Antibody Fv variants against a Polaribacter PrcB C-terminal domain-containing protein

Target, the PrcB C-terminal domain-containing protein from Polaribacter: MKTIIIFIFSIALLGCPKNVEGSFTNISKGNLFGNGSEGFIKENIVISSKSEWLLFLTKVDATNKVSKKFKKSINFSKETIVVAVDKVRNTGGFSIEIIEVLIEKNRLLIKVKSTAPKTFDMVTMAVMQPYHIIKIKNTNKKIKFLEQ

Starting Fv, numbered sequentially along each chain: VH: EVQLQESGPSLVKPSQTLSLTCSVTGDSITSDLWSWIRKFPGNKLEYMGYINDGGKTKYHPSLKSRISITRDTSKNQYYLQLNSVTTEDTATYYCASNRNLVWGAGTTVTVSS VL: DIVLTQSPATLSVTPGDSVSLSCRASQSIRMFLHWYQQKSHESPRLLIKYASQSVSGIPSRFSGSGSGTDFTLSINSVETEDFGMYFCQQAIQFPLTFGGGTKLEIK

Backbone model:
């Protein structure tokens, strides 16, 4: 009787549908150098059209000209761009990363992780703003961000 | 805009402690990394050290035994102490913002008997 | 420590000349270099940040270039208010270091 109860409880914990891991393609991960003159705050951005992408490129290239390193070919009829932008940091050694895309029944969950340097003494003393840009397949699901 | 102003004595005797204050306006001292820099006669610049946004410090290795950088967040000020000064510590002392790359006006300190 | 070597030590020019000031690093500092101007009895004034980024309020005749170990500050058509000392500073690693300076003076 006790063993059957434990078994039923274990089955109930496993009875929830598992999320399906979605794929994504890295476009660029790096830093904007300077004091945040491009005007980004800590934010996540979904870009689903060429006109939105061109506006973003103008903004991100305002001082740093970083888009030369980006993958140039985006087909917005099939693809969506997702950007994670960290806050302006007083030193190097910080990063921001989209680490997981999960396909859920009613939403697409995008997990974003911010990382601080392990050893403060070994970082650059330049002001910078970390970012990560990926592309995913288009989705009709609501996109939700989870900050780690 | 952020502004920095140094204050303290212009003359210090050898073996004494040099104490300087940096008063910061236009920004919080908890939002930036704050530096002390000195300029020797002959225009040589030396980065002495900093206090960061979390209150942690790092010092130039040649000064590590003699230097202390502290802050008072309620006054929006940070401080330099340099112990056991010699005539070789005669310099113009600057405080500076690392985020904004803005310097104070500087204060000239002479170490002389 | 990263050594920054500025050349020339003194540069004598006539107003209206265009000039270039050199800063060389003992190892790669990527783009983490700042340029400052300092006139007599004044604090250092930031001219160029991160090798080539403009600074609000600085005349457009000032520009910066280079990366890695070799950096240049250019002044197109020097004006009389430009005479003074020029310093480079690296920001890649502690301790931060400065060049020895270039004095820009009237010929």
């Amino acid at each position: 009787m006790k063993t059957i109860i434990i078994f039923i409880f274990s089955i109930a914990l496993l009875g929830c549908p598992k999320n399906v891991e979605g794929s994504f393609t890295n476009i660029s991960k790096g830093n904007l150098f300077g004091n945040g003159s491009e005007g980004f705050i800590k934010e996540n951005i979904v870009i689903s059209s060429k006109s939105e992408w061109l506006l973003f490129l103008t903004k991100v290239d305002a001082t740093n000209k970083v888009s030369k390193k980006f993958k140039k070919s985006i087909n917005f009829s099939k693809e969506t761009i997702v950007v994670a932008v960290d806050k302006v940091r007083n030193t190097g050694g910080f990063s921001i990363e989209i680490i997981e895309v999960l396909i859920e029944k009613n939403r697409l969950l995008i997990k974003v992780k911010s990382t601080a340097p392990k050893t403060f003494d070994m970082v650059t003393m330049a002001v910078m703003q970390p970012y990560h840009i990926i592309k995913i397949k288009n989705t009709n699901k609501k996109i939700k961000f989870l900050e780690q | 805009e952020v502004q920095l102003q140094e204050s303290g004595p212009s003359l210090v005797k050898p073996s004494q402690t040099l104490s300087l204050t940096c008063s910061v306006t236009g920004d919080s001292i908890t939002s930036d990394l704050w530096s002390w820099i000195r300029k020797f006669p002959g225009n040589k610049l030396e980065y002495m050290g900093y206090i960061n946004d979390g209150g942690k410090t790092k010092y130039h290795p040649s000064l590590k035994s003699r230097i202390s950088i502290t802050r008072d967040t309620s006054k929006n000020q940070y401080y330099l102490q340099l112990n056991s000064v010699t005539t070789e510590d005669t310099a113009t002392y600057y405080c500076a913002s690392n985020r904004n790359l803005v310097w104070g006006a500087g204060t000239t300190v002479t170490v002389s008997s | 420590d990263i050594v920054l070597t500025q050349s020339p030590a003194t540069l004598s020019v006539t107003p209206g000349d265009s000039v270039s000031l050199s800063c060389r690093a003992s190892q790669s500092i990527r783009m983490f270099l700042h340029w400052y101007q300092q006139k007599s009895h004044e604090s250092p004034r930031l001219l160029i940040k991160y090798a080539s980024q403009s600074v609000s309020g600085i005349p457009s005749r000032f520009s910066g270039s280079g990366s890695g170990t070799d950096f240049t500050l250019s002044i197109n058509s020097v004006e009389t208010e430009d005479f003074g000392m020029y310093f480079c500073q690296q920001a890649i690693q502690f301790p931060l270091t400065f060049g020895g300076g270039t004095k820009l003076e009237i010929k």

All structures and binding outcomes here are predicted, and none has been measured.

1. Histidine in place of heavy Asn98, compared with the starting design, is predicted to enhance affinity for the target. In CDR-H3, the asparagine hydrogen-bonds to the backbone of target Met125. Histidine keeps that bond, adds one to the backbone of target Asn90, and rests against target Asn90, Met125 and Val127. Its ring probably suits this spot by offering both polar atoms and a flat packing surface. Light Ile92 gains a backbone bond with target Met125, while heavy Ser31, heavy Leu33 and light Q53 lose contacts. This variant becomes the working design.

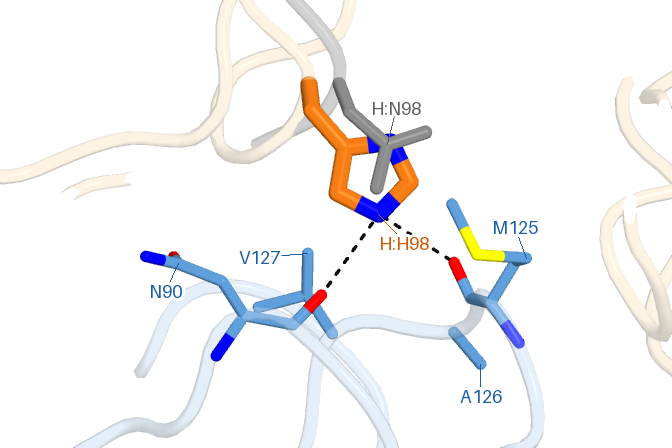
Histidine (orange) in place of heavy Asn98 (gray), with target Asn90, Met125, Ala126 and Val127 in blue. Here and below, any dashes link polar atoms that lie close in one sampled model; the text follows the consensus of the predictions, so the two can differ.

2. Should glutamine be put in place of light Ala91, recognition of the target is expected to improve. In the working design, this CDR-L3 alanine shares a backbone hydrogen bond with target Ala126, whereas glutamine only grazes target Met125, Ala126 and Val127. Its own contacts do not explain the gain, which may come from adjustments elsewhere: heavy Leu33 meets target Met125 again, heavy Asp53 bonds to target Asn90, and the heavy Arg99 backbone bonds to target Asn35. Light Tyr50 loses its hold on target Phe33 and Val127. The change is kept.

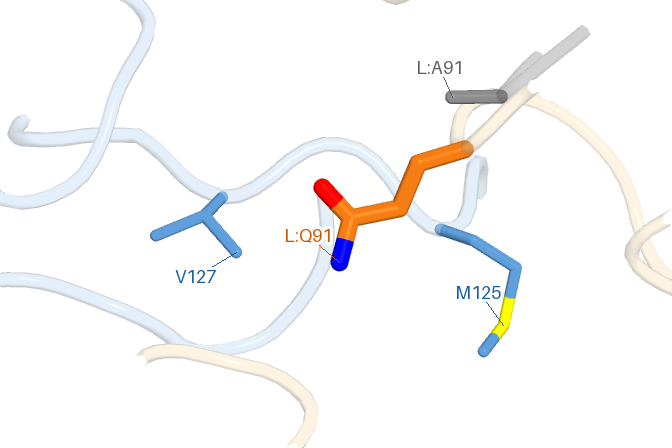
Glutamine in place of light Ala91, with target Met125 and Val127.

3. With aspartate in place of heavy Arg99 and leucine in place of light Phe32, predicted binding is reduced. The CDR-H3 arginine hydrogen-bonds to target Asn35 and lies along target Val88, Asn90 and Val127. The short aspartate manages only a bond to target Asn90, which heavy Asp53 lets go. In CDR-L1, leucine retains the phenylalanine's contacts with target Phe33 and Ala126. Losing the arginine is thus the likelier cause, though the two changes are not separated. Neither is kept.

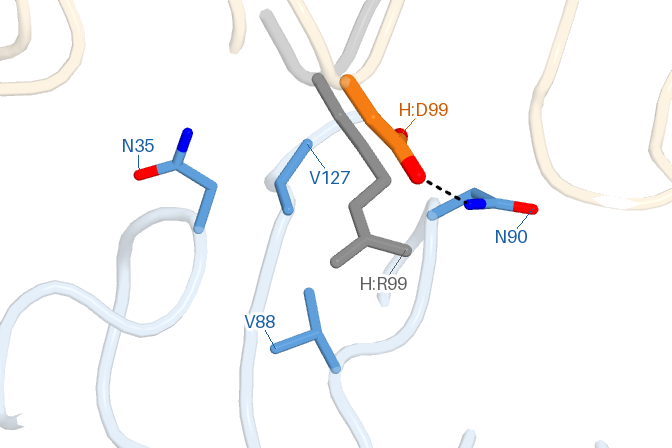
Aspartate in place of heavy Arg99, with target Asn35, Val88, Asn90 and Val127.

4. Our calculations indicate that serine in place of heavy Arg99, threonine in place of light Ile92 and tyrosine in place of light Leu96 together strongly disfavor complex formation. The variant cannot be placed reliably on the target, so its contacts are unknown. Serine lacks the arginine's reach, and tyrosine may crowd target Met125 where the CDR-L3 leucine fits. Light Ile92 holds that methionine through its backbone, which threonine could also do in principle. No single change can be blamed, and the working design stands.

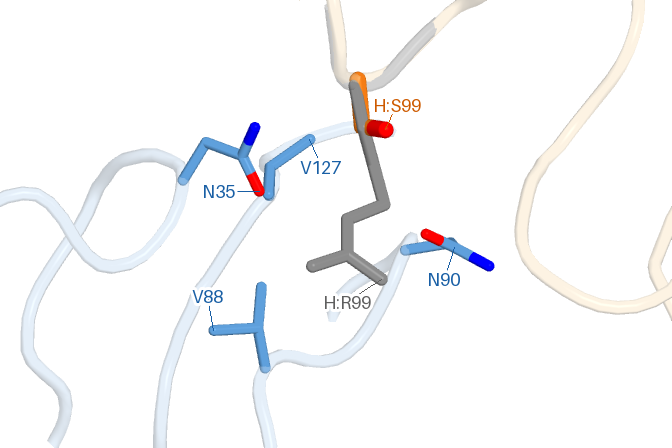
Serine in place of heavy Arg99, laid onto the working design's pose, with target Asn35, Val88, Asn90 and Val127.

5. Assuming the binder acquires isoleucine in place of light Tyr50, the complex is predicted to be about as stable as before. The CDR-L2 tyrosine lies against target Gly34, while isoleucine only brushes target Phe33 and Gly34. Heavy Ser31, light Lys49 and light Gln53 gain hydrogen bonds, as heavy Asp53, heavy Arg99 and light Arg30 give up contacts. These shifts seem to cancel, suggesting that the ring is dispensable. The change is not adopted.

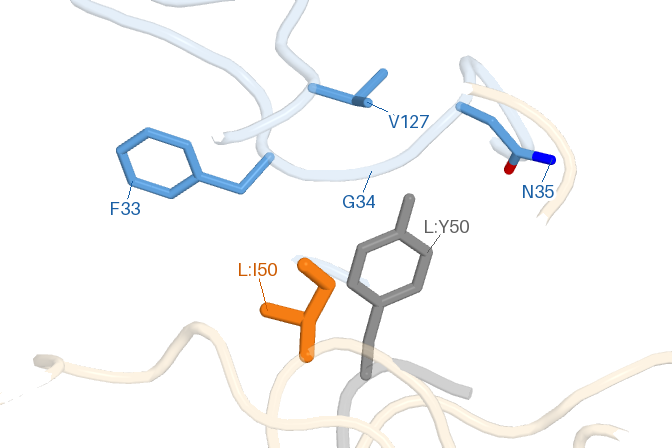
Isoleucine in place of light Tyr50, with target Phe33, Gly34, Asn35 and Val127.

6. The binder with tryptophan in place of heavy Asn52 is modelled as comparable to the working design. The CDR-H2 asparagine has no lasting contact at this stage, whereas the large indole reaches target Asn90, Thr91 and Phe120. Light Ile92 also meets target Thr124. However, heavy Asp53 loses its bond to target Asn90, which may offset the added packing. The working design is unchanged.

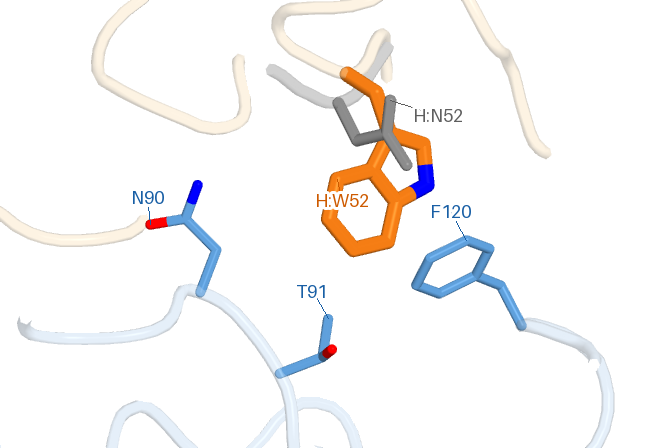
Tryptophan in place of heavy Asn52, with target Asn90, Thr91 and Phe120.

7. Phenylalanine in place of light Ile92, compared with the working design, is predicted to reduce affinity. This CDR-L3 position keeps its backbone bond with target Met125, the ring adds packing against target Thr124, and light Gln91 gains a backbone bond with target Ala126. Since contacts are only gained, they do not account for the decline. The variant is set aside.

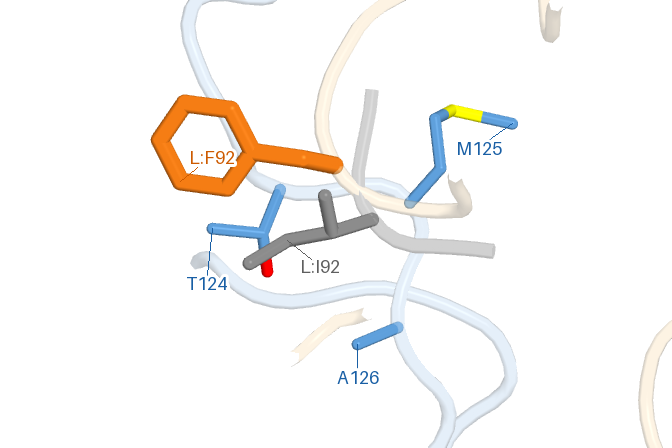
Phenylalanine in place of light Ile92, with target Thr124, Met125 and Ala126.

8. Should the binder take threonine in place of heavy Asp53 and methionine in place of heavy His98, recognition is expected to deteriorate sharply. The CDR-H2 aspartate bonds to target Asn90, and the histidine to the backbones of target Asn90 and Met125. No trustworthy structure emerges for the new complex. Methionine cannot reproduce the histidine's side-chain hydrogen bonds, and threonine may fall short of target Asn90, so either or both could be responsible. Both are dropped.

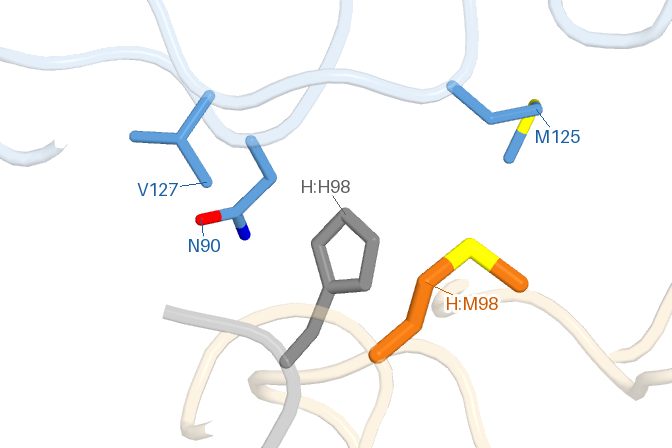
Methionine in place of heavy His98, with target Asn90, Met125 and Val127.

9. With glutamate in place of heavy Asp53, predicted binding is roughly maintained. Both residues hydrogen-bond to target Asn90, so the site appears to accept a carboxylate at either length. Heavy Ser31 gains a backbone bond to the same asparagine, while heavy Leu33 parts from target Met125. The working design keeps its aspartate.

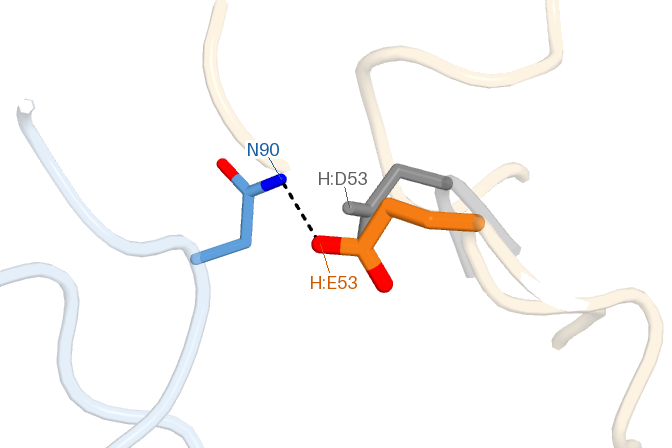
Glutamate in place of heavy Asp53, with target Asn90.

10. Our calculations indicate that tryptophan in place of heavy Asn52, isoleucine in place of light Tyr50 and phenylalanine in place of light Ile92 together favor complex formation. Tryptophan covers target Asn90, Thr91 and Phe94, where the asparagine has no steady partner. Isoleucine sits against target Phe33, whereas the tyrosine meets target Gly34. Phenylalanine adds contact with target Thr124 and keeps the backbone bond with target Met125. Light Gln91 gains a backbone bond with target Ala126, while heavy Leu33, heavy Asp53 and light Arg30 lose contacts. Singly, these changes are neutral or harmful, so the benefit seems to depend on combining them, perhaps through a shift in how the Fv sits. All three are carried forward.

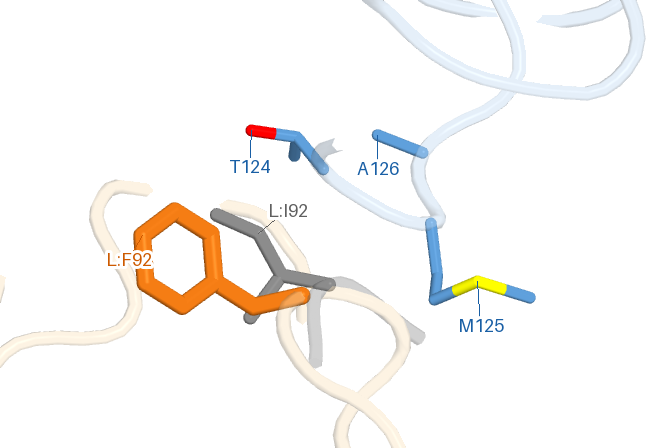
Phenylalanine in place of light Ile92, with target Thr124, Met125 and Ala126.

11. Assuming the binder acquires isoleucine in place of heavy Tyr50 and glutamate in place of heavy Asp53, the complex is predicted to be more stable. In CDR-H2, the tyrosine presses against target Met125, which isoleucine hardly reaches. Heavy Trp52 takes up that methionine and leaves target Asn90 and Phe94. Glutamate restores the bond to target Asn90 that the aspartate has lost, plausibly through its extra length. Heavy Ser31 also bonds to target Asn90, and light Lys49 replaces heavy Arg99 in bonding to target Asn35. Neither change is tested alone in this background, and both join the working design.

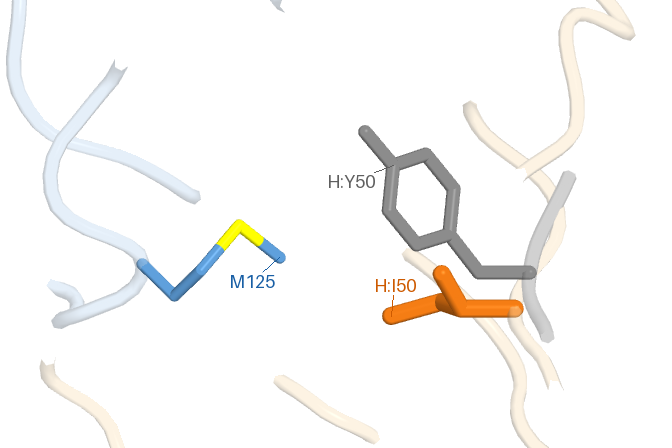
Isoleucine in place of heavy Tyr50, with target Met125.

12. The binder with proline in place of light Phe92 is modelled as a far weaker hit than the working design. The backbone bond with target Met125 survives, but packing against target Thr124 gives way to a backbone hydrogen bond. Although heavy Ile50 now meets target Met125, heavy Trp52 loses target Thr91 and Met125, and heavy Glu53 loses target Asn90. Proline's rigid ring may reshape CDR-L3 and so disturb the fit of the heavy chain. Phenylalanine stays.

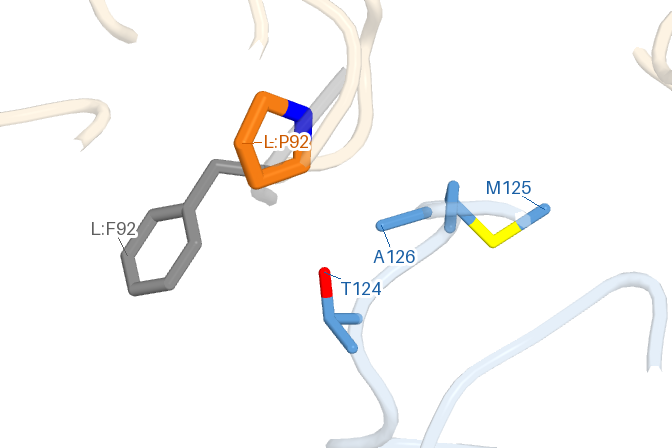
Proline in place of light Phe92, with target Thr124, Met125 and Ala126.

13. Glutamate in place of heavy Asp32 together with tyrosine in place of heavy Arg99 is predicted to reduce affinity greatly relative to the working design. The CDR-H1 aspartate only skims target Asn90, while the arginine bonds to target Asn90 and the target Val88 backbone and lies across target Val88 and Val127. The variant's binding geometry is too uncertain to read. The arginine has more to lose, but a cost from glutamate cannot be excluded. Neither change is kept.

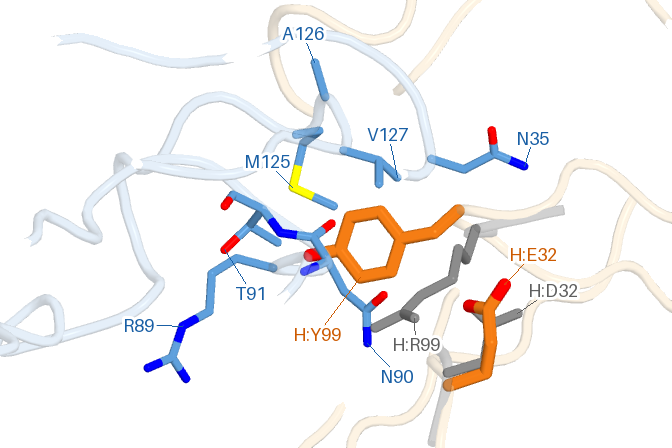
Tyrosine in place of heavy Arg99 and glutamate in place of heavy Asp32, laid onto the working design's pose, with target residues including Asn35, Asn90 and Val127.

14. Should isoleucine be put in place of heavy Arg99, recognition is expected to deteriorate severely. Again no reliable complex is found, and here the loss traces to this position alone. Isoleucine is nonpolar like target Val88 and Val127, but it is short, branched and unable to make side-chain hydrogen bonds. The site probably needs both the arginine's long stem and its polar tip. Arginine is retained.

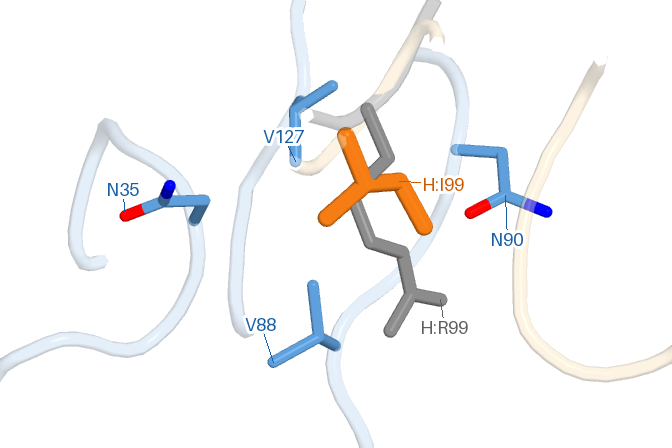
Isoleucine in place of heavy Arg99, with target Asn35, Val88, Asn90 and Val127.

The best design is variant 11, predicted to bind far better than the start. It carries heavy Ile50, Trp52, Glu53 and His98, and light Ile50, Gln91 and Phe92.

Final Fv: VH: EVQLQESGPSLVKPSQTLSLTCSVTGDSITSDLWSWIRKFPGNKLEYMGIIWEGGKTKYHPSLKSRISITRDTSKNQYYLQLNSVTTEDTATYYCASHRNLVWGAGTTVTVSS VL: DIVLTQSPATLSVTPGDSVSLSCRASQSIRMFLHWYQQKSHESPRLLIKIASQSVSGIPSRFSGSGSGTDFTLSINSVETEDFGMYFCQQQFQFPLTFGGGTKLEIK

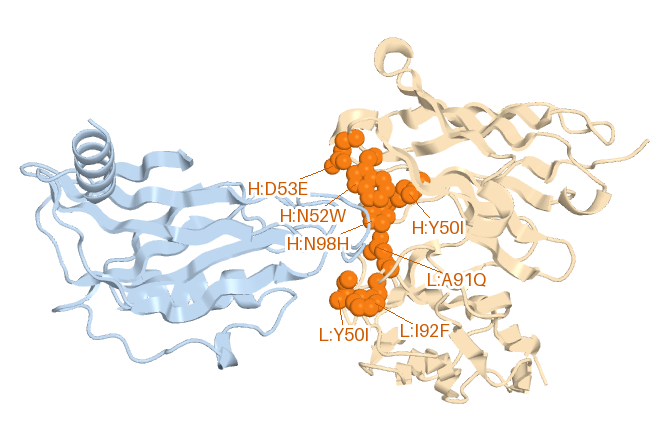
The whole final complex, with the target in pale blue, the binder in pale orange and the side chains that differ from the start as orange spheres.

The predictions favor a binder that surrounds target Met125 with nonpolar surface and offers hydrogen bonds to target Asn90 and nearby loop backbone. CDR-H3 is central, with a hydrogen-bonding ring at heavy His98 and a long donor at heavy Arg99. Heavy Trp52 and light Gln91, Phe94 and Leu96 enclose the methionine, the acidic heavy Glu53 reaches target Asn90, and heavy Lys58 bonds to the backbone of target Asp121. Light Gln91 and Phe92 pair with the target's backbone, while the hydrophobic light Met31 and Phe32 cover target Phe33.

The predictions disfavor proline at light position 92 and every variant that gives up heavy Arg99 or His98, though the histidine is only removed alongside another change. They favor heavy Trp52 with light Ile50 and Phe92 as a group, and heavy Ile50 with Glu53 as a pair, so a change that does not help alone can be worth retesting in combination.